The target was a DUF551 domain-containing protein from Oxalobacteraceae.

Target sequence: MNLIETLTWIPVSERLPDSDITVLLFDPAANEPVWLGFWNDADNCWYYVDAEEATPTHWAEMPEGPTE

Starting minibinder: SVLERLRRRLEELQAAVDYRLPYGYDMADFIKALLGLVSKMEAGRDRHKVEAALESIEKTLERMIAEIESEESARRMSEILEVVRELLRAIRS

The two are predicted to dock like this:
Amino acid sequence: MNLIETLTWIPVSERLPDSDITVLLFDPAANEPVWLGFWNDADNCWYYVDAEEATPTHWAEMPEGPTE
Amino acid sequence: SVLERLRRRLEELQAAVDYRLPYGYDMADFIKALLGLVSKMEAGRDRHKVEAALESIEKTLERMIAEIESEESARRMSEILEVVRELLRAIRS
Repeated sequence: MNLIETLTWIPVSERLPDSDITVLLFDPAANEPVWLGFWNDADNCWYYVDAEEATPTHWAEMPEGPTE
Repeated sequence: SVLERLRRRLEELQAAVDYRLPYGYDMADFIKALLGLVSKMEAGRDRHKVEAALESIEKTLERMIAEIESEESARRMSEILEVVRELLRAIRS
């Protein structure tokens, strides 16, 4: 039986993740619409994990992935 | 240099990724991100933002290691975390 893991996409307008915790970001207008990033309280903005600024519409907790 | 050594270490860790392990894909994604950050550090670009990204990866790995039951995943994430901490030391020096 295969493990099924679901993602919950949270609008950034509803709530923010903990500051500096890496999450998945969704931006349909970006070159790569789904990528890793984080919210930064100090700068009051989003960043991708490659240090580029981000303007996501939604975020989701990082999945664990298959566990064998 | 320190960055060249750390890049080679990240490439070793990338080659060793085991997608069957818990967080295997996450480890692969973090290593990919870290290789990009090394390139920015080598170019001398965006120091503040690079440091923030490294701190995000550090904090997240620490939480994952604290929560995970898999001893092997924890060990592998700890190896990645060691590189993150060396990169933070390098950028802060």

Every structure and effect described here was computed rather than measured.

## Design 1: position 29

We begin in the binder's second helix, with aspartate 29 to tryptophan. The aspartate rested against target Leu36. For this variant, the predicted strength of binding persisted. The ring reached target Leu24, Trp35, Leu36, Met62 and Pro63, but a salt bridge elsewhere disappeared, perhaps offsetting the gain. The starting design remained the running best.

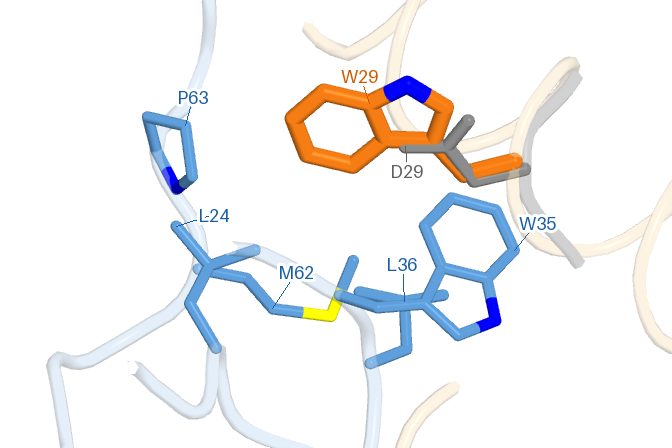
Aspartate 29 (gray) to tryptophan (orange), with target Leu24, Trp35, Leu36, Met62 and Pro63 (blue). The close-ups each come from a single predicted structure, whose polar contacts are dashed; the description keeps to bonds found in a majority of the models.

## Design 2: position 63

Next came arginine 63 to lysine, in the third helix. The arginine formed a salt bridge with target Asp18 and touched Ile21. Introducing lysine left the predicted affinity essentially unchanged. Lysine made no lasting contact, suggesting that the bridge was dispensable. The mutation was not kept.

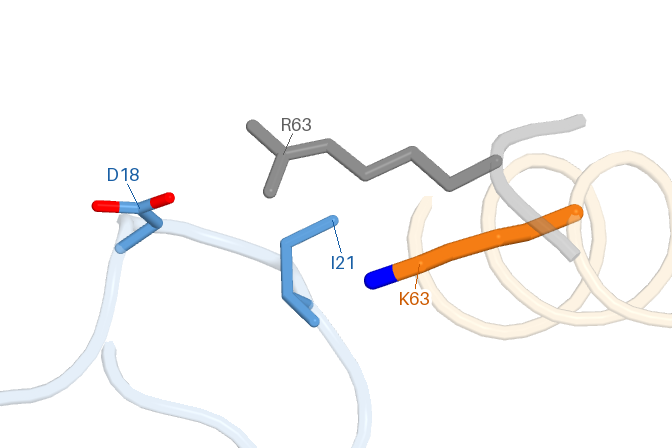
Arginine 63 to lysine, with target Asp18 and Ile21.

## Design 3: positions 37 and 59

This design paired leucine 37 to serine with lysine 59 to aspartate. The leucine touched target Asp50; the lysine lay against target Asp20 and Ile21 and hydrogen-bonded to Ser19's backbone. With both introduced, what we saw was far looser predicted binding. No reliable pose emerged. Lost packing or repulsion from Asp20 could have been responsible.

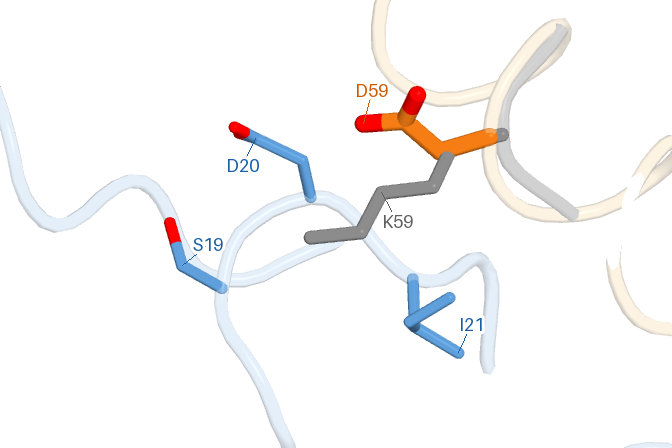
Lysine 59 to aspartate, laid onto the earlier pose, with target Ser19, Asp20 and Ile21.

## Design 4: position 53

Alanine 53 to glutamate changed a third-helix residue nestled against target Phe38, Val49 and Ala51. As far as predicted binding went, this was highly detrimental. The binder could not be placed with confidence, probably because a long, charged side chain did not suit that snug, nonpolar spot.

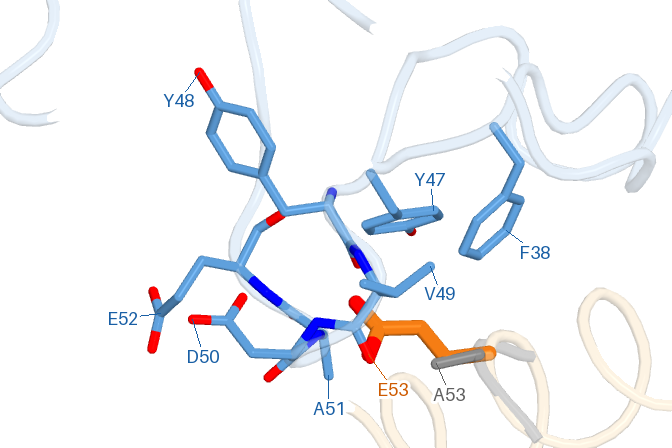
Alanine 53 to glutamate, laid onto the earlier pose, with target Phe38, Val49 and Ala51.

## Design 5: positions 53 and 63

Alanine 53 to leucine, facing that same patch, came with arginine 63 to glutamine, beside target Asp18 and Ile21. Modelled association was strongly disfavored relative to the running best, and the pose was uncertain. Leucine is nonpolar, so bulk was a plausible culprit, although the glutamine may have contributed.

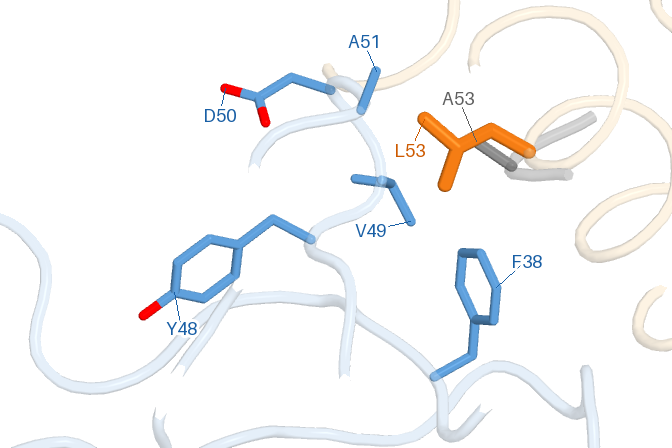
Alanine 53 to leucine, with target Phe38, Val49 and Ala51.

## Design 6: position 36

Glycine 36 to isoleucine altered a second-helix position with no stable target contact. For this variant, the predicted strength of binding grew greatly. The isoleucine settled against target Asp50, and binder Tyr23 gained contact with target Pro63. Replacing flexible glycine probably steadied the helix while filling empty space. This became the running best.

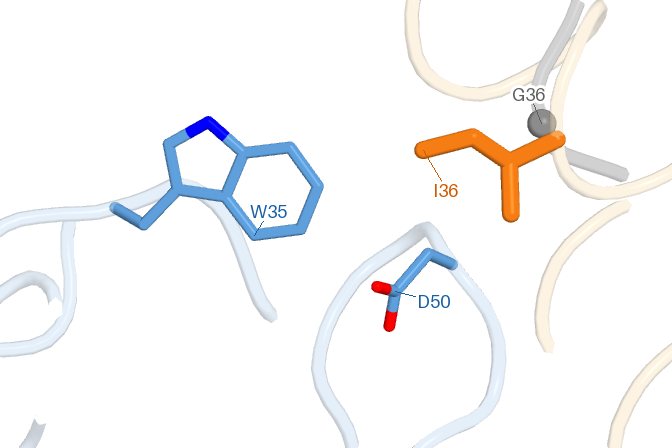
Glycine 36 to isoleucine, with target Trp35 and Asp50.

## Design 7: positions 40 and 49

Lysine 40 to histidine accompanied lysine 49 to glutamine. The first lysine bonded to target Glu52 and Asp50's backbone; the second paired with target Glu53 and touched Tyr47 and Ala51. Introducing both mutations sharply decreased predicted affinity, leaving no dependable pose. Removing two positive charges likely weakened attraction to this acidic loop.

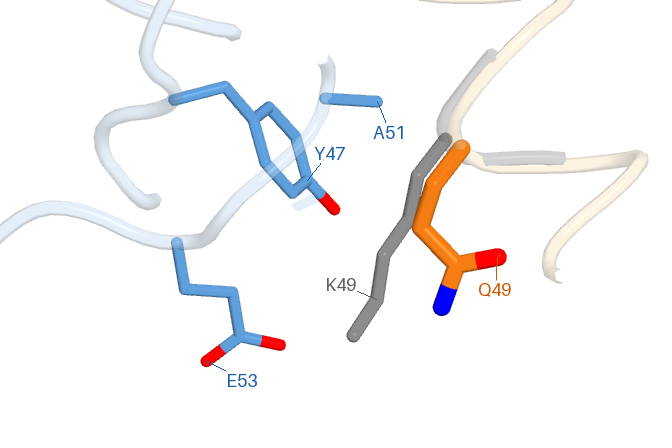
Lysine 49 to glutamine, laid onto the earlier pose, with target Tyr47, Ala51 and Glu53.

## Design 8: position 60

Threonine 60 to valine exchanged a hydroxyl for a methyl in the third helix. The threonine hydrogen-bonded to target Thr22's backbone and side chain. What we saw was much looser predicted binding. Valine still touched Thr22, but those bonds vanished, as did the backbone bond between binder Tyr23 and target Glu64. With shape nearly preserved, the hydroxyl appeared to be what mattered.

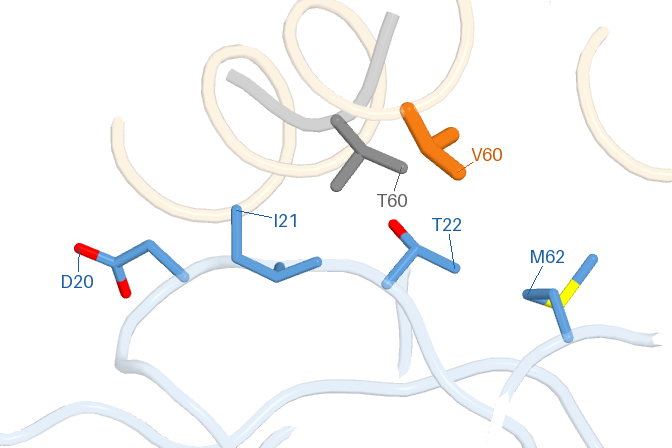
Threonine 60 to valine, with target Asp20, Ile21, Thr22 and Met62.

## Design 9: positions 26 and 30

In the second helix, aspartate 26 to phenylalanine joined phenylalanine 30 to tyrosine. Both old residues touched target Met62, and position 30 also met Thr22 and Leu36. For predicted binding, the pair was beneficial, and it joined binder Ile36 in the running best.

Binder Phe26 covered target Thr22, Leu36 and Met62, while binder Tyr30 hydrogen-bonded to Thr22 and touched Leu36 and Val49. Binder Tyr25 also engaged target Met62 and Pro63. Better coverage of this largely nonpolar surface probably helped, though neither mutation was tested alone.

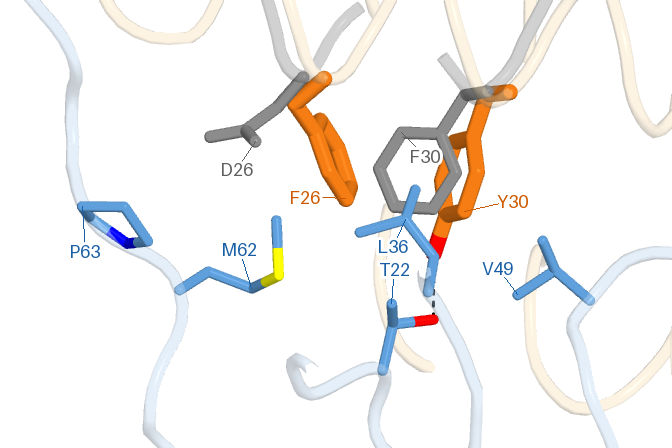
Aspartate 26 to phenylalanine and phenylalanine 30 to tyrosine, with target Thr22, Leu36, Val49 and Met62.

## Design 10: positions 30 and 56

Tyrosine 30 to phenylalanine removed that hydroxyl beside target Thr22, together with serine 56 to arginine. The third-helix serine touched target Phe38 and hydrogen-bonded to Asp20's backbone. Computed association was heavily disfavored relative to the running best. No convincing arrangement emerged; arginine may have been too large for the serine's place.

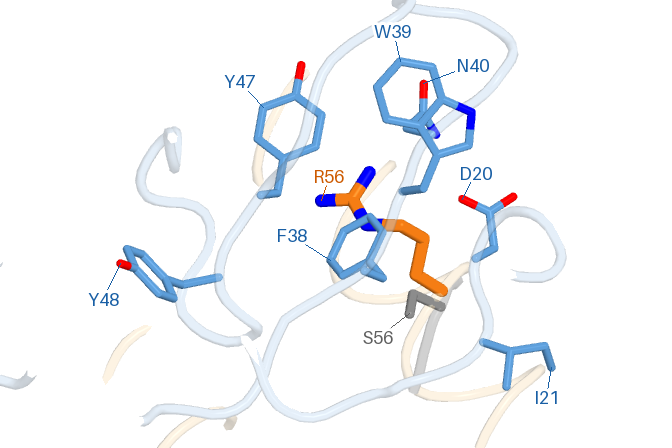
Serine 56 to arginine, laid onto the earlier pose, with target Asp20, Ile21 and Phe38.

## Design 11: positions 30 and 56 again

At the same contacts, tyrosine 30 to phenylalanine now came with serine 56 to asparagine. The predicted strength of binding shrank. Asparagine hydrogen-bonded to target Thr22 instead of Asp20, the phenylalanine touched only Thr22, and binder Tyr25 let go of target Met62 and Pro63. The new bonds apparently did not repay those losses, whichever mutation caused them.

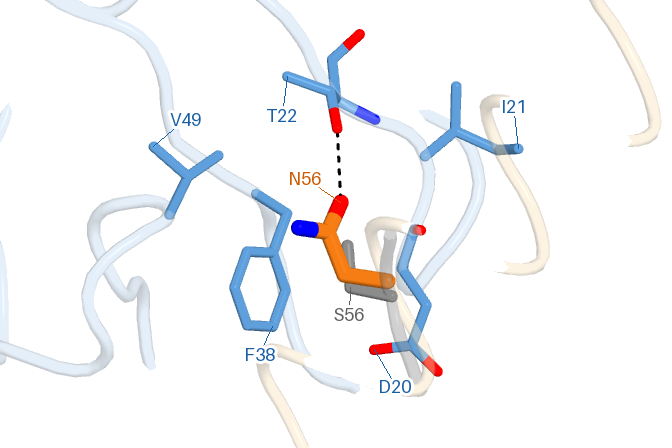
Serine 56 to asparagine, with target Asp20, Thr22 and Phe38.

## Design 12: position 40

Lysine 40 to arginine changed the second-helix partner of target Glu52 and Asp50's backbone. Introducing arginine left predicted affinity about the same. It preserved both the salt bridge and the hydrogen bond, so either positive side chain seemed adequate. Lysine stayed.

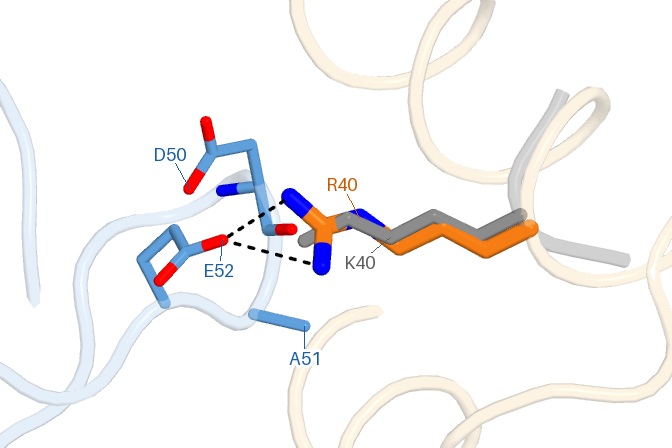
Lysine 40 to arginine, with target Asp50, Ala51 and Glu52.

## Design 13: positions 53 and 60

Alanine 53 to histidine was combined with threonine 60 to asparagine. The alanine touched target Phe38 and Ala51; the threonine hydrogen-bonded to target Asp20 and Thr22. What we saw was far looser modelled binding, without a trustworthy pose. Either larger residue could have crowded this closely fitted face.

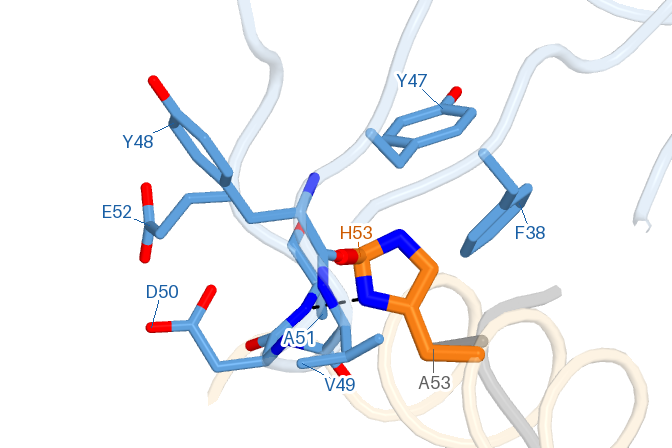
Alanine 53 to histidine, with target Phe38, Val49 and Ala51.

## Design 14: positions 33 and 56

Alanine 33 to tyrosine came with serine 56 to leucine. The second-helix alanine sat against target Val49 and Asp50, the serine against target Asp20 and Phe38. For predicted binding, the pair was severely detrimental. The binder's placement was unresolved; added bulk at either site, or the missing serine hydroxyl, might explain it.

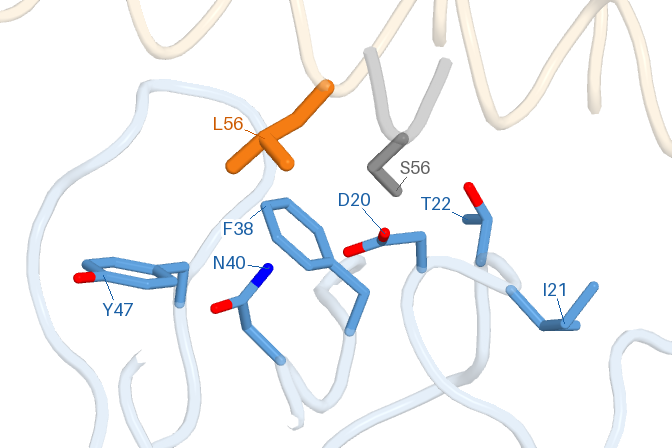
Serine 56 to leucine, with target Asp20, Thr22 and Phe38.

## Design 15: position 30

Tyrosine 30 to leucine replaced the ring contacting target Thr22, Leu36 and Val49. Predicted association was on par with the running best, which kept tyrosine. Leucine only grazed Leu36 and Val49, while binder Met64 gained contact with target Met62. The tyrosine's hydrogen bond therefore seemed optional.

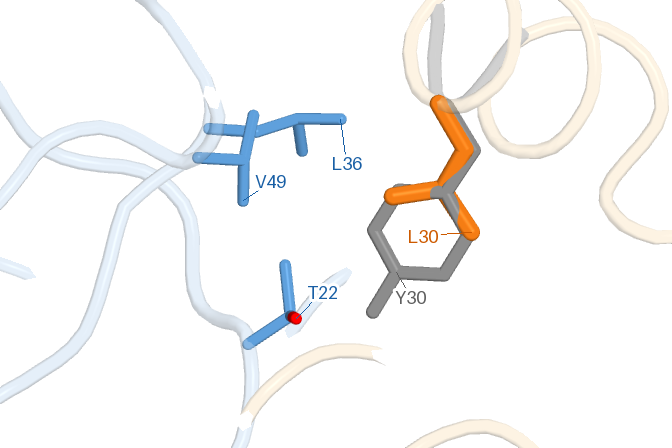
Tyrosine 30 to leucine, with target Thr22, Leu36 and Val49.

## Design 16: position 63

Arginine 63 to glutamate reversed the charge beside target Asp18 and Ile21. The predicted strength of binding shrank dramatically, and no pose was well supported. Since lysine had been tolerated without the salt bridge, repulsion from this acidic loop was the likelier cause.

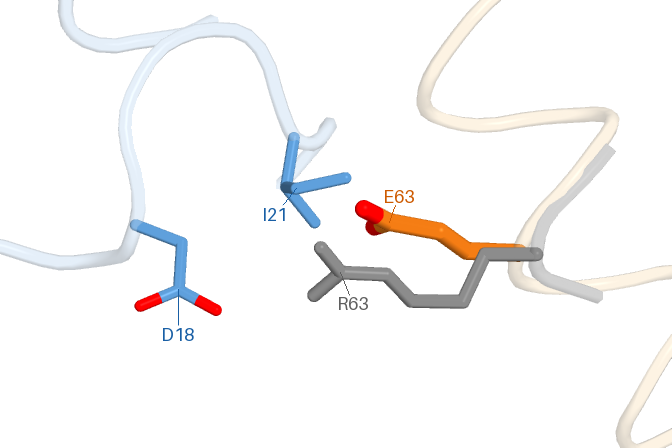
Arginine 63 to glutamate, laid onto the earlier pose, with target Asp18 and Ile21.

## Design 17: position 20

Arginine 20 to serine shortened a binder loop residue that brushed target Pro66, Thr67 and Glu68. Introducing it left expected affinity effectively unchanged. Serine skimmed the same residues, suggesting a peripheral position, and was not carried forward.

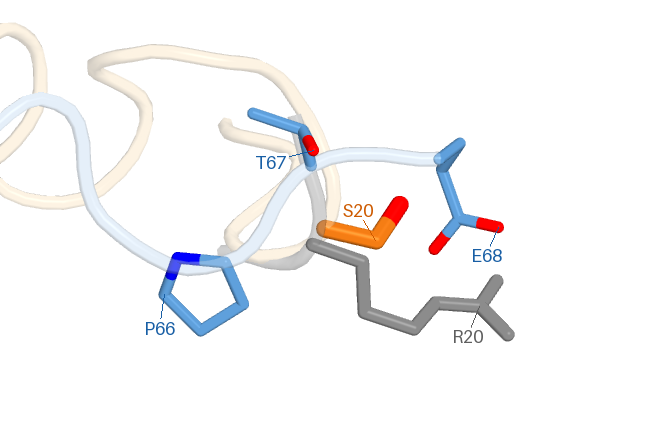
Arginine 20 to serine, with target Pro66, Thr67 and Glu68.

## Design 18: positions 29 and 56

Aspartate 29 to glutamate, beside target Leu36, accompanied serine 56 to proline, beside target Asp20 and Phe38. What we saw was much looser predicted binding. Glutamate hydrogen-bonded to target Trp35 but approached the target's negative Glu32. Proline touched target Ile21 and Phe38 and lacked the bond to Asp20. Charge repulsion and helix distortion were both plausible.

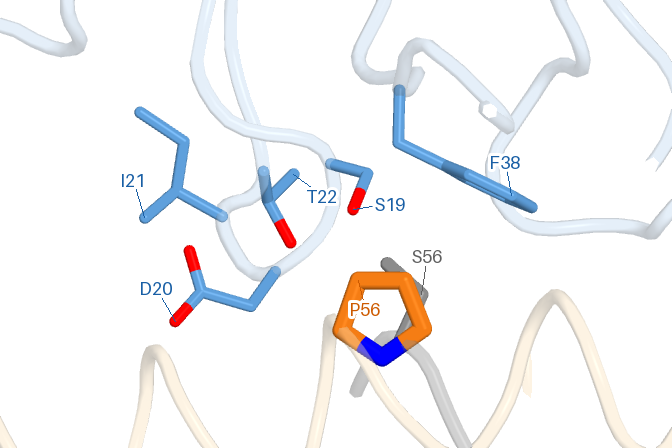
Serine 56 to proline, with target Asp20, Ile21 and Phe38.

## Design 19: position 56

Serine 56 to threonine added a methyl group against target Asp20 and Phe38. As far as predicted binding went, this was highly detrimental. Threonine gained contact with target Ile21, but neither it nor binder Thr60 retained a hydrogen bond to Asp20's backbone. Even one extra branch apparently disturbed the fit.

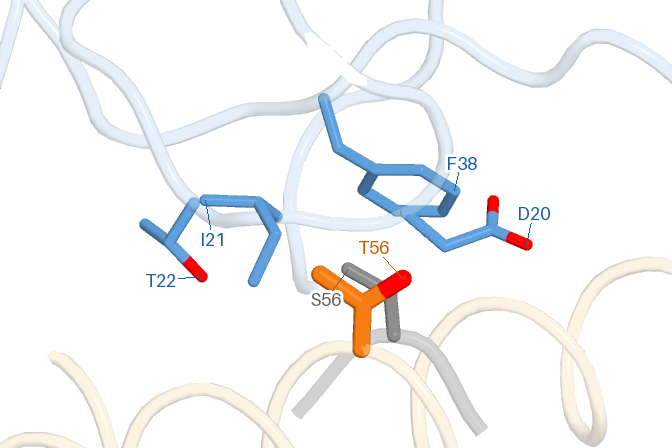
Serine 56 to threonine, with target Asp20, Ile21, Thr22 and Phe38.

## What the predictions favored

The overall best was design 9, predicted to bind far better than the start. It carried glycine 36 to isoleucine, aspartate 26 to phenylalanine and phenylalanine 30 to tyrosine.

Final sequence: SVLERLRRRLEELQAAVDYRLPYGYFMADYIKALLILVSKMEAGRDRHKVEAALESIEKTLERMIAEIESEESARRMSEILEVVRELLRAIRS

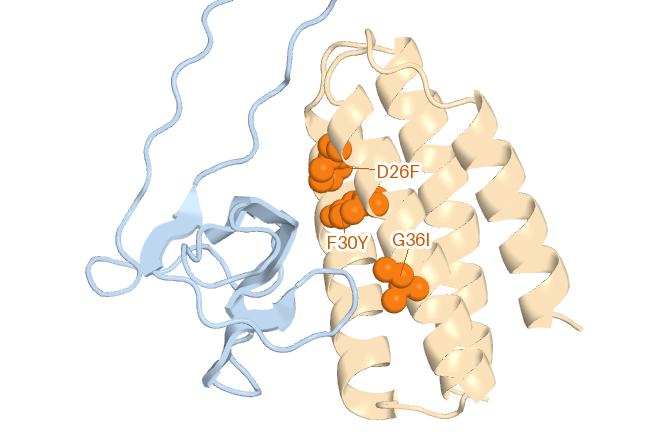
The final complex, with the target pale blue, the binder pale orange and the changed side chains as orange spheres.

On the binder's second helix, the predictions favored nonpolar coverage: isoleucine at 36 against target Asp50, and phenylalanine at 26 over target Leu36 and Met62, accompanied by tyrosine or leucine at 30. On its third helix, they favored small, precise side chains: Ala53 against target Phe38, with Ser56 and Thr60 hydrogen-bonding to the target's Asp20–Thr22 loop.

Near the target's acidic loops, they favored lysine or arginine at binder positions 40 and 63, and possibly the lysines at 49 and 59, which were changed only in pairs. The things to avoid were extra bulk at 53 or 56, loss of the hydroxyl at 60, and negative charge at 63.